# A minibinder against an excisionase-family DNA-binding protein

The target is a DNA binding domain-containing protein of the excisionase family, from Pseudonocardiaceae, and this sequence may be one domain of it: MQFEPNRMYRVKAVAEALDVSVATIYRAIEAGKLNAFKIGTGKGALRIPGGAIPAYLEECAHAAALVHGGER

The starting design is a minibinder of 94 residues: SGKEIEKLIREFLKKNPNFTLEKFGELMMLALYWMMQAAGGLTRKEIQEIIKIFQRFNEKHGEKFYKEFMKTKDVNVLLQFLKELVEEIKKEMQ

Backbone model:
Amino acid sequence: MQFEPNRMYRVKAVAEALDVSVATIYRAIEAGKLNAFKIGTGKGALRIPGGAIPAYLEECAHAAALVHGGER
Amino acid sequence: SGKEIEKLIREFLKKNPNFTLEKFGELMMLALYWMMQAAGGLTRKEIQEIIKIFQRFNEKHGEKFYKEFMKTKDVNVLLQFLKELVEEIKKEMQ
């Protein structure tokens, strides 16, 4: 799945594309692991720049490698 | 650079012919994100603070800049928003 760097995505769209829960995406945002911007009020107002997603995924991949001992 | 941001703005406007206040906010966020990436060396805490500054600045000033842009169709109105935003960030982050 490839995200356009200069497109803004809703939380649900990112969660669906990455096959994770919406809650997982919200936790990543709250932790500062995934940069997001709020427009107005309410849950539907969060926007994620497509360019922020590769760095988040790389961090997730590095965390997974550390848990499995970085085999290979 | 200002030329890279202007290119981003013009491409976004082409892709979004129905340019709403919501789309204005999205575009200004994208421009800010680009500027932060280009600057480099920002911590997660600094990035989150800059995002909060943007949100307050856009709540206070965004609609007036949006309306001026829609009236004039002058991209320099959007660039002026970003210039004033950067000055606010510098002030608050001193």
């Amino acid at each position: 799945m490839q995200f356009e760097p200069n497109r803004m995505y809703r939380v649900k769209a990112v969660a669906e594309a990455l096959d994770v829960s919406v809650a997982t995406i919200y936790r990543a945002i709250e932790a500062g692991k995934l940069n997001a911007f709020k427009i107005g009020t309410g849950k539907g107002a969060l926007r994620i720049p497509g360019g922020a997603i590769p760095a988040y995924l790389e961090e997730c991949a590095h965390a997974a490698a550390l848990v499995h001992g970085g085999e290979r | 650079s200002g030329k890279e941001i202007e290119k981003l703005i013009r491409e976004f406007l082409k892709k979004n012919p129905n340019f709403t206040l919501e789309k204005f906010g999205e575009l200004m966020m994208l421009a800010l994100y680009w500027m932060m990436q280009a600057a480099g060396g920002l911590t997660r805490k600094e990035i989150q603070e800059i995002i909060k500054i943007f949100q307050r600045f856009n709540e206070k000033h965004g609609e007036k800049f949006y309306k001026e842009f829609m009236k004039t169709k002058d991209v320099n109105v959007l660039l002026q928003f970003l210039k004033e935003l950067v000055e606010e960030i510098k002030k608050e982050m001193q």

The site combines target loop residues, including Asn6, Met8, Gly32, Phe37, Ile39, Arg47 and Pro49, with helical ones such as Gly51, Ala52 and Glu59. The binder meets this mixed nonpolar and charged surface mainly with its second and third helices.

None of these binders has been made or assayed; all structures and binding effects are predictions. Each variant is compared with the parent sequence, meaning the best design up to that point.

## Around target Phe37 and Gly32

The p.Phe54Ile variant, modelled in complex with the target, is seemingly a far stronger binder. Phe54, in the binder's third helix, rests against target Phe37, which the smaller isoleucine only grazes. Elsewhere, binder Tyr33 gains a hydrogen bond to the backbone of target Ala52, and binder Trp34 settles against target Pro5 and Gly51. Binder Glu22 and Met29 lose their packing with target Ile39, and Met29 also leaves target Met8. The benefit may come from relieving crowding and letting the second helix reseat. The mutation is carried forward.

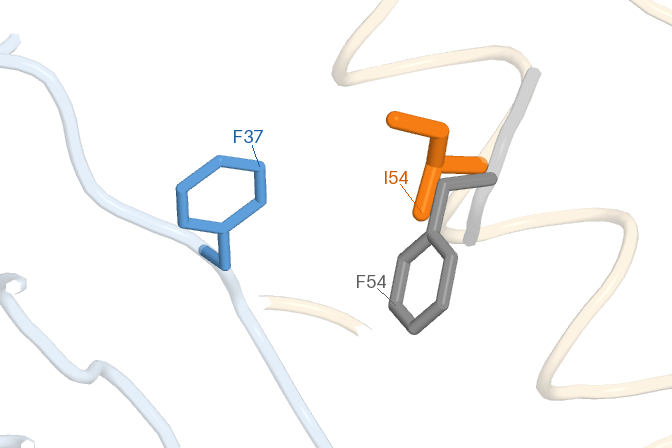
Binder p.Phe54Ile beside target Phe37, with the old side chain in gray, the new one in orange and the target residue in blue. Dashes in these pictures mark polar contacts in a single prediction; the text goes by what most predictions agree on, which may be fewer bonds.

With p.Arg44Glu, predicted affinity is severely compromised. Arg44, in the binder's third helix, lies along target Gly32 and Lys33, hydrogen-bonds to the Gly32 backbone and forms a salt bridge with target Glu59. Glutamate keeps only a faint contact with Gly32. It cannot donate a hydrogen bond, and its charge probably repels the former partner. A new salt bridge from binder Lys15 to target Glu4 does not compensate.

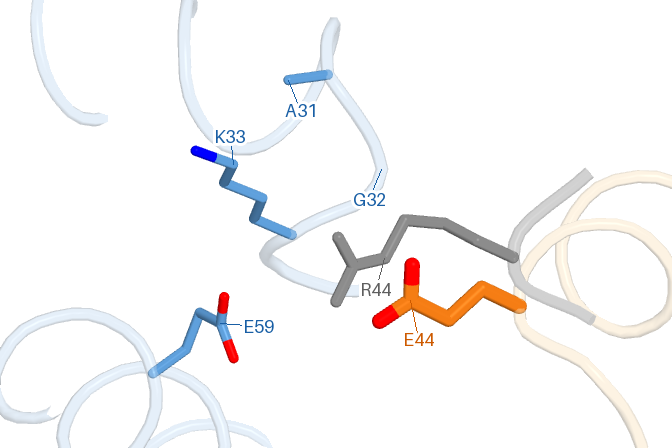
Binder p.Arg44Glu with target Ala31, Gly32, Lys33 and Glu59.

The prediction for p.Met29Ala is an improvement. Methionine and alanine both contact target Phe37 from the binder's second helix, so that contact needs no long side chain. Binder Glu26 now reaches target Ile39, binder Ile51 meets target Asn35, and binder Gln48 hydrogen-bonds to the backbone of target Glu30. Alanine is compact and suits a helix, and it plausibly lets the surrounding surfaces fit more closely. It joins Ile54 in the parent sequence.

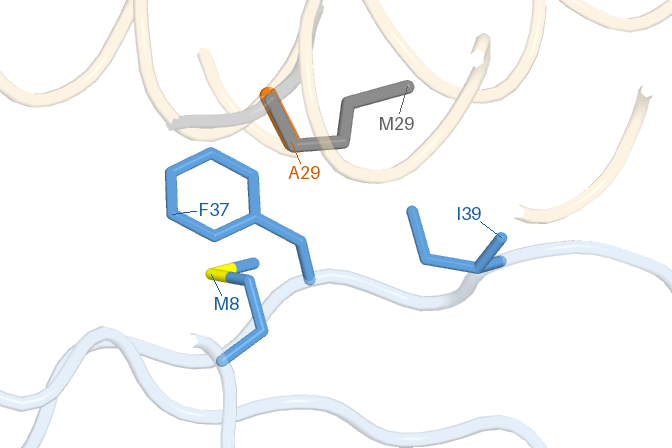
Binder p.Met29Ala with target Met8, Phe37 and Ile39.

## The target loop at Asn6 and Met8

In the presence of p.Leu8Phe, modelled binding appears diminished. Either side chain reaches target Asn6 from the binder's first helix. With phenylalanine, binder Tyr33 gains contact with target Asn35 but loses its hydrogen bond to the backbone of target Gly51, and binder Met36 parts from target Phe37. The larger ring may displace the second helix while adding nothing useful of its own.

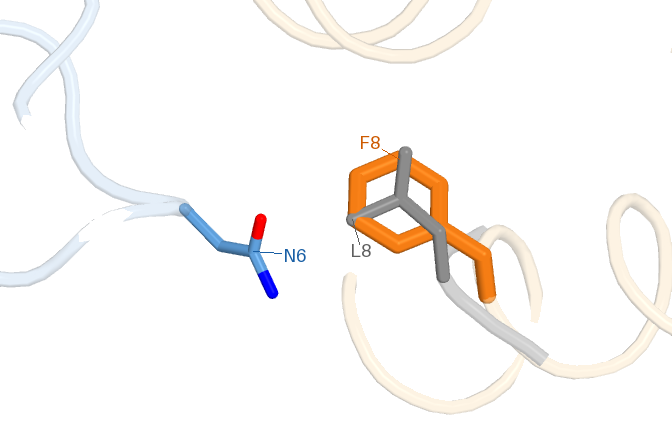
Binder p.Leu8Phe beside target Asn6.

If p.Leu30Gln is made, binding is expected to be far poorer. Leu30, in the binder's second helix, sits against target Asn6 and Met8. The variant cannot be placed reliably on the target, so its contacts are unknown. A reasonable inference is that a polar amide, which is costly to remove from water, is a poor replacement for hydrocarbon next to a methionine.

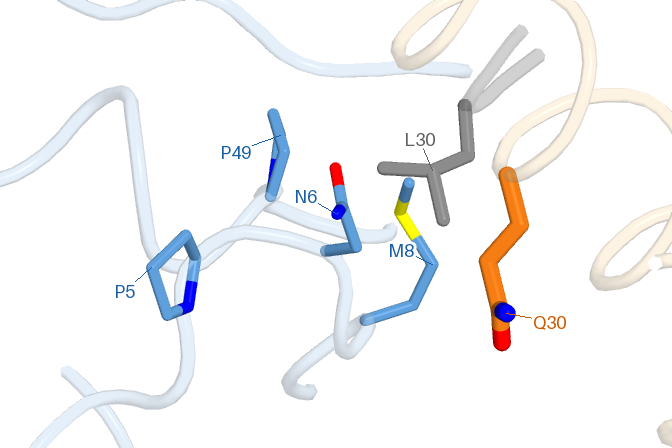
Binder p.Leu30Gln with target Pro5, Asn6, Met8 and Pro49.

## The target surface from Gly32 to Ala52

Carrying p.Arg44Asn, the binder is predicted to bind worse than the parent sequence. Asparagine preserves the hydrogen bond to the backbone of target Gly32. Being short and neutral, however, it gives up the packing along target Gly32 and Lys33 and the salt bridge to target Glu59. Binder Tyr33 and Met36 also lose target Gly51 and Phe37, respectively, while new contacts form with target Glu4 and Asn35. The backbone hydrogen bond alone seems insufficient at this position.

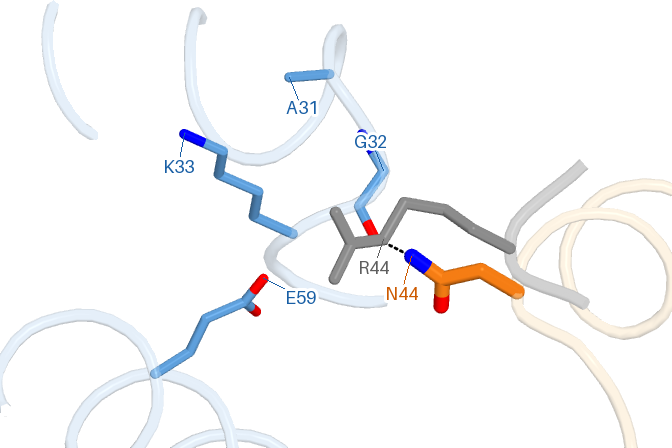
Binder p.Arg44Asn with target Ala31, Gly32, Lys33 and Glu59.

Modelled on the target, the p.Ile54Phe variant is seemingly a stronger binder. Isoleucine contacts target Phe37, whereas the restored ring spans target Phe37 and Ile39. The earlier preference at this position is thus reversed, and the only difference in background is binder residue 29. Methionine there may compete with Phe54 for space, while alanine would leave room for the ring to cover more nonpolar surface. The parent sequence now carries Ala29 and Phe54.

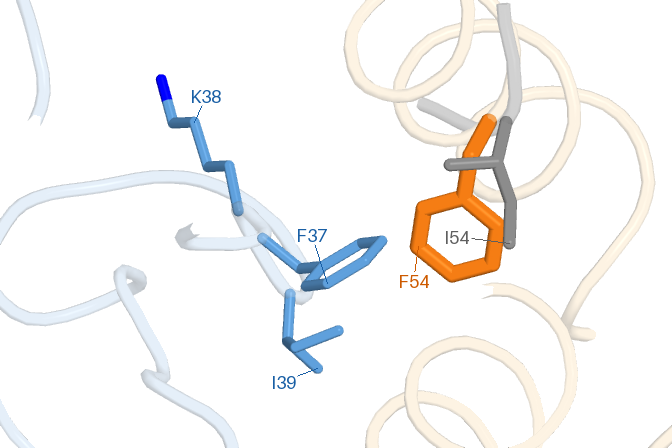
Binder p.Ile54Phe with target Phe37, Lys38 and Ile39.

For p.Arg44Lys, computed affinity is essentially unaltered. Lysine retains contact with target Gly32 and the salt bridge to target Glu59, but lacks arginine's backbone hydrogen bond and its contact with target Lys33. Read alongside glutamate and asparagine, this suggests that a long, positively charged side chain matters more than the hydrogen bond. The parent sequence keeps arginine.

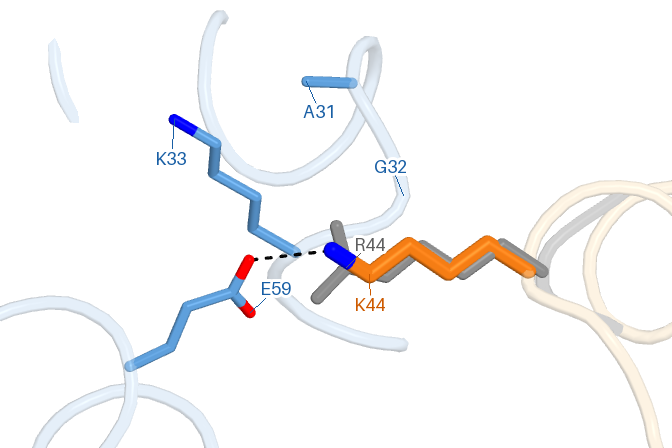
Binder p.Arg44Lys with target Ala31, Gly32, Lys33 and Glu59.

The prediction for p.Tyr33Trp amounts to a neutral change. From the binder's second helix, either ring lies against target Phe37, Pro49, Gly51 and Ala52. Tryptophan forfeits tyrosine's hydrogen bonds to the backbone of Gly51 and Ala52, and binder Trp34 loses contact with target Gly51. The broader aromatic surface may offset these losses, but the mutation is not adopted.

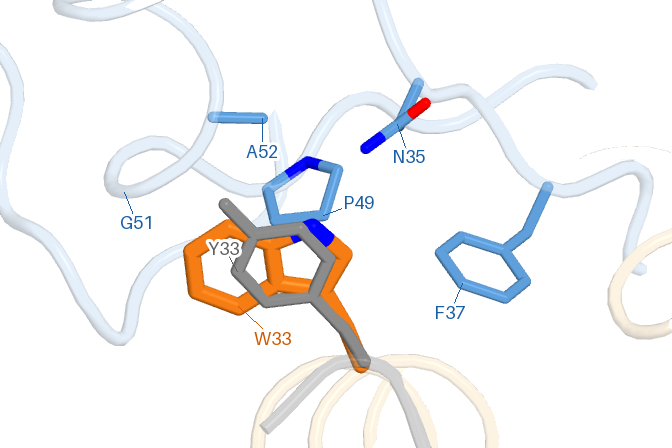
Binder p.Tyr33Trp with target Asn35, Phe37, Pro49, Gly51 and Ala52.

## The target stretch from Lys38 to Thr41

With p.Gln55Asn present, predicted binding appears unaffected. Gln55, in the binder's third helix, leans on target Lys38. The shorter asparagine keeps that contact and adds a hydrogen bond to the Lys38 backbone, while binder Met36 loses contact with target Phe37. Gain and loss may roughly cancel, and glutamine stays.

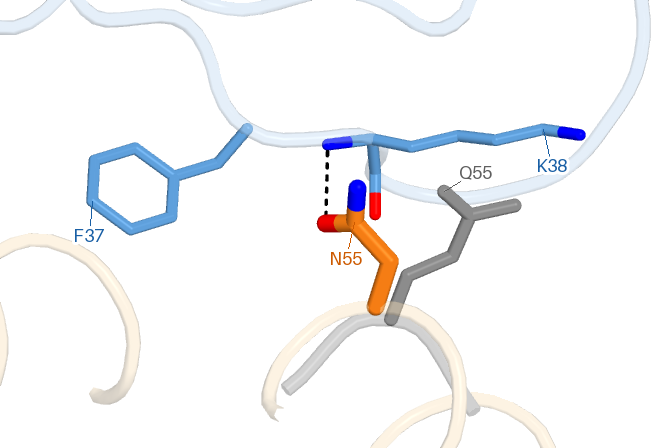
Binder p.Gln55Asn with target Phe37 and Lys38.

If p.Glu59Gln is introduced, binding is expected to be comparable. The binder's own Glu59, in its third helix, only skims target Gly40, and glutamine lies just as lightly against target Gly40 and Thr41. The charge has no salt-bridge partner on the target, which probably explains why removing it matters little. The parent sequence is unchanged.

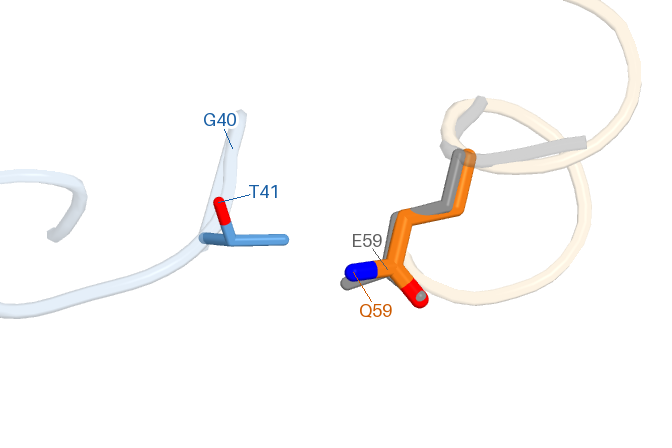
Binder p.Glu59Gln with target Gly40 and Thr41.

Carrying p.Gly25Ser, the binder is computed to bind much like the parent sequence. Gly25, in the binder's second helix, scarcely reaches target Ile39, whereas serine makes fuller contact. A small polar group presumably earns little against a hydrocarbon side chain, and glycine is retained.

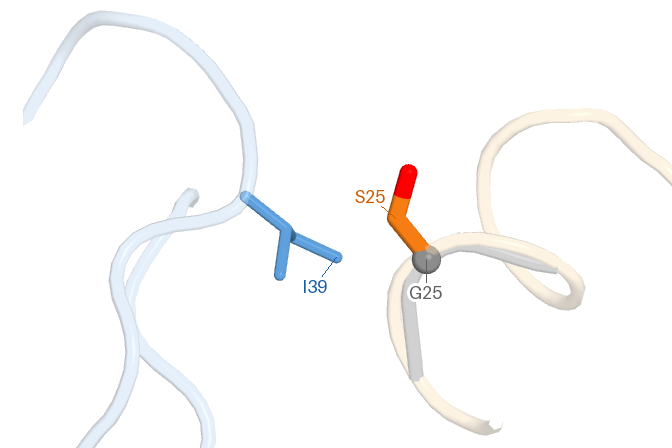
Binder p.Gly25Ser beside target Ile39.

## Target Arg47, Met8 and Lys38

The p.Glu26Tyr variant, as modelled in the complex, seems a weaker binder. Glu26, in the binder's second helix, lies against target Met8 and Arg47 and forms a salt bridge with the arginine. Tyrosine keeps the packing and hydrogen-bonds to the Met8 backbone, but cannot supply the charge. Binder Glu22 also loses its salt bridge to target Arg10, binder Leu30 leaves target Met8, and binder Tyr33 loses its hydrogen bond to target Gly51. New hydrogen bonds to target Asn35 and Pro5 apparently fail to repay these losses.

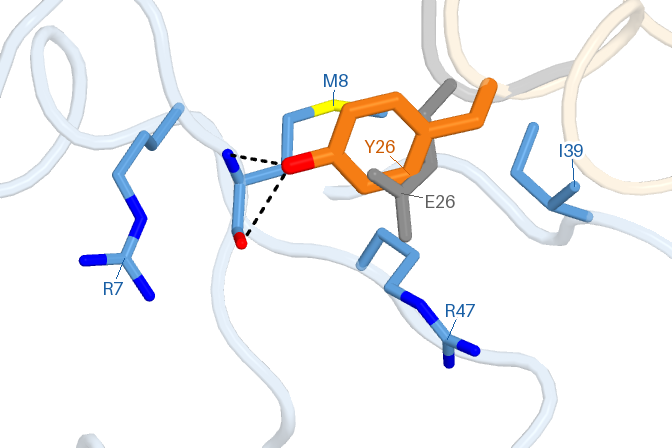
Binder p.Glu26Tyr with target Arg7, Met8, Ile39 and Arg47.

Predicted affinity for p.Leu30Trp is compromised. In the current parent sequence, leucine fits among target Asn6, Met8 and Pro49, and tryptophan keeps Asn6 and Met8 but loses Pro49. Binder Leu8 comes away from target Asn6, and binder Trp34 loses both its hydrogen bond to that residue and its contact with target Pro5. Although binder Gln48 and Asn58 gain hydrogen bonds to target Asn35 and the Ile39 backbone, the bulky indole seems to disrupt the fit along the Asn6 loop.

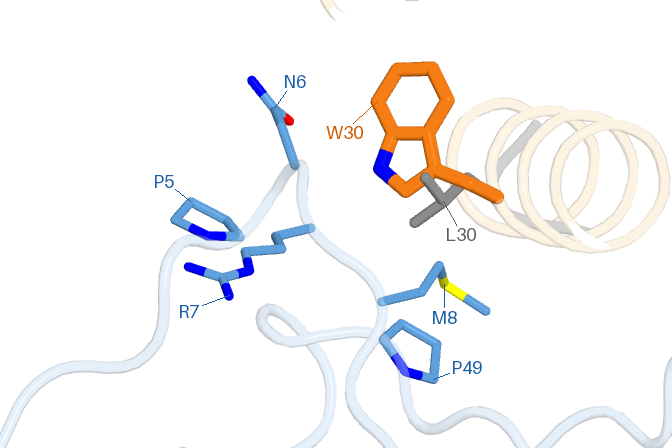
Binder p.Leu30Trp with target Pro5, Asn6, Arg7, Met8 and Pro49.

For p.Gln55Glu, the computed result is a neutral change. Like asparagine, glutamate stays against target Lys38 and adds a hydrogen bond to its backbone, while binder Met36 loses target Phe37. No salt bridge to the lysine appears, which may be why the added negative charge brings no advantage. The mutation is not carried forward.

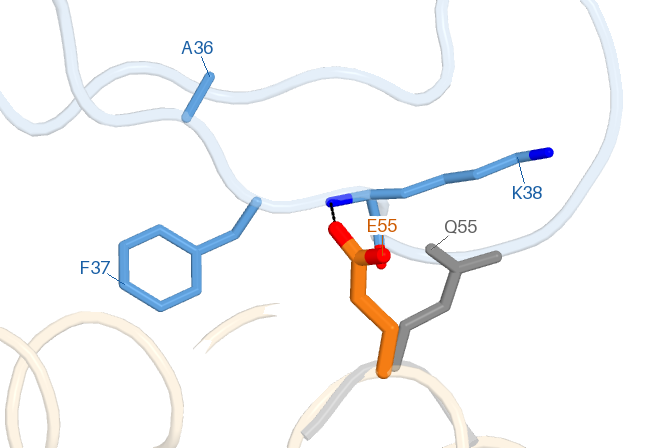
Binder p.Gln55Glu with target Ala36, Phe37 and Lys38.

In the presence of p.Leu30Phe, predicted binding appears reduced. Phenylalanine keeps leucine's contacts with target Asn6 and Met8 but loses target Pro49. As with tryptophan, binder Leu8 and Trp34 part from target Asn6 and Pro5, respectively, and binder Gln48 and Asn58 gain the same hydrogen bonds. Binder Tyr33 also loses its hydrogen bond to target Gly51. Together with the glutamine result, the aromatic variants suggest that this position needs both nonpolar character and a leucine-like shape.

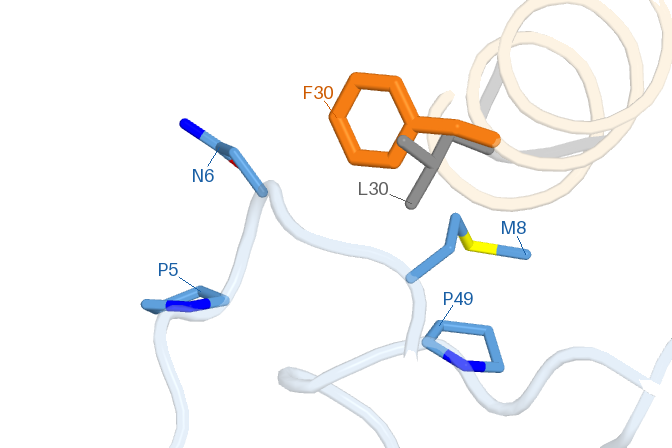
Binder p.Leu30Phe with target Pro5, Asn6, Met8 and Pro49.

If p.Glu26Arg is made, binding is expected to be poorer. The new side chain still lies against target Met8 and Arg47, but it puts a positive charge close to that arginine in place of a salt bridge. The bridge from binder Glu22 to target Arg10 is lost as well. Since tyrosine also preserves the packing and fares worse, the negative charge is probably what recommends glutamate here.

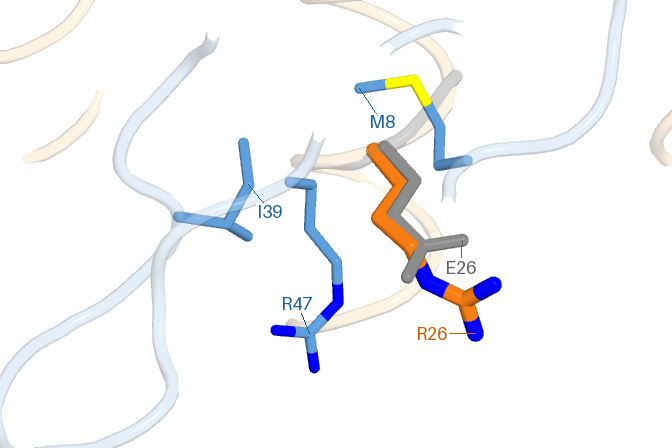
Binder p.Glu26Arg with target Met8, Ile39 and Arg47.

## The interface as a whole

The best design overall is the parent sequence established by p.Ile54Phe: SGKEIEKLIREFLKKNPNFTLEKFGELMALALYWMMQAAGGLTRKEIQEIIKIFQRFNEKHGEKFYKEFMKTKDVNVLLQFLKELVEEIKKEMQ

Because position 54 returns to phenylalanine, this design differs from the start only by p.Met29Ala. It is predicted to bind far better than the start, and its interface is modelled with confidence.

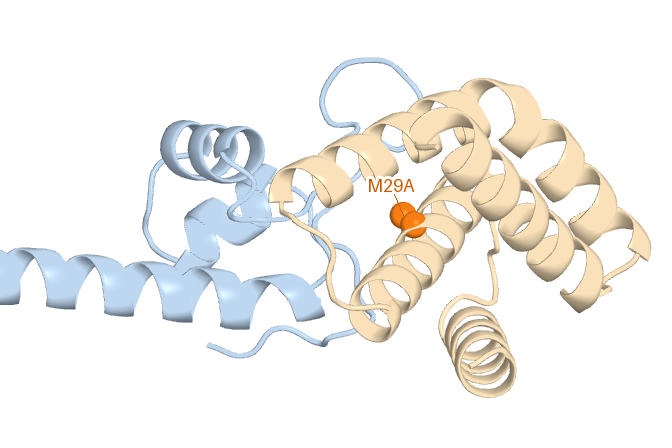
The whole final complex, with the target in pale blue, the binder in pale orange and the side chain that differs from the start, Ala29, as orange spheres.

The predictions favor a binder that covers the target's nonpolar patch without crowding it. Around target Phe37 and Ile39, the best combination tried is a small alanine at binder position 29 with phenylalanine at 54. Leucine is preferred at binder position 30, among target Asn6, Met8 and Pro49. At binder position 33, tyrosine or tryptophan serves to cover target Phe37, Pro49, Gly51 and Ala52.

They also favor complementary charges beside this patch: glutamate at binder position 26 for target Arg47, and arginine or lysine at binder position 44 for target Glu59. Binder positions 25, 55 and 59 tolerate the modest changes tried, with no clear gain.

The choices they disfavor in the binder are Met29 together with Phe54, glutamine or an aromatic ring at 30, phenylalanine at 8, an acidic or short neutral residue at 44, and loss or reversal of the negative charge at 26.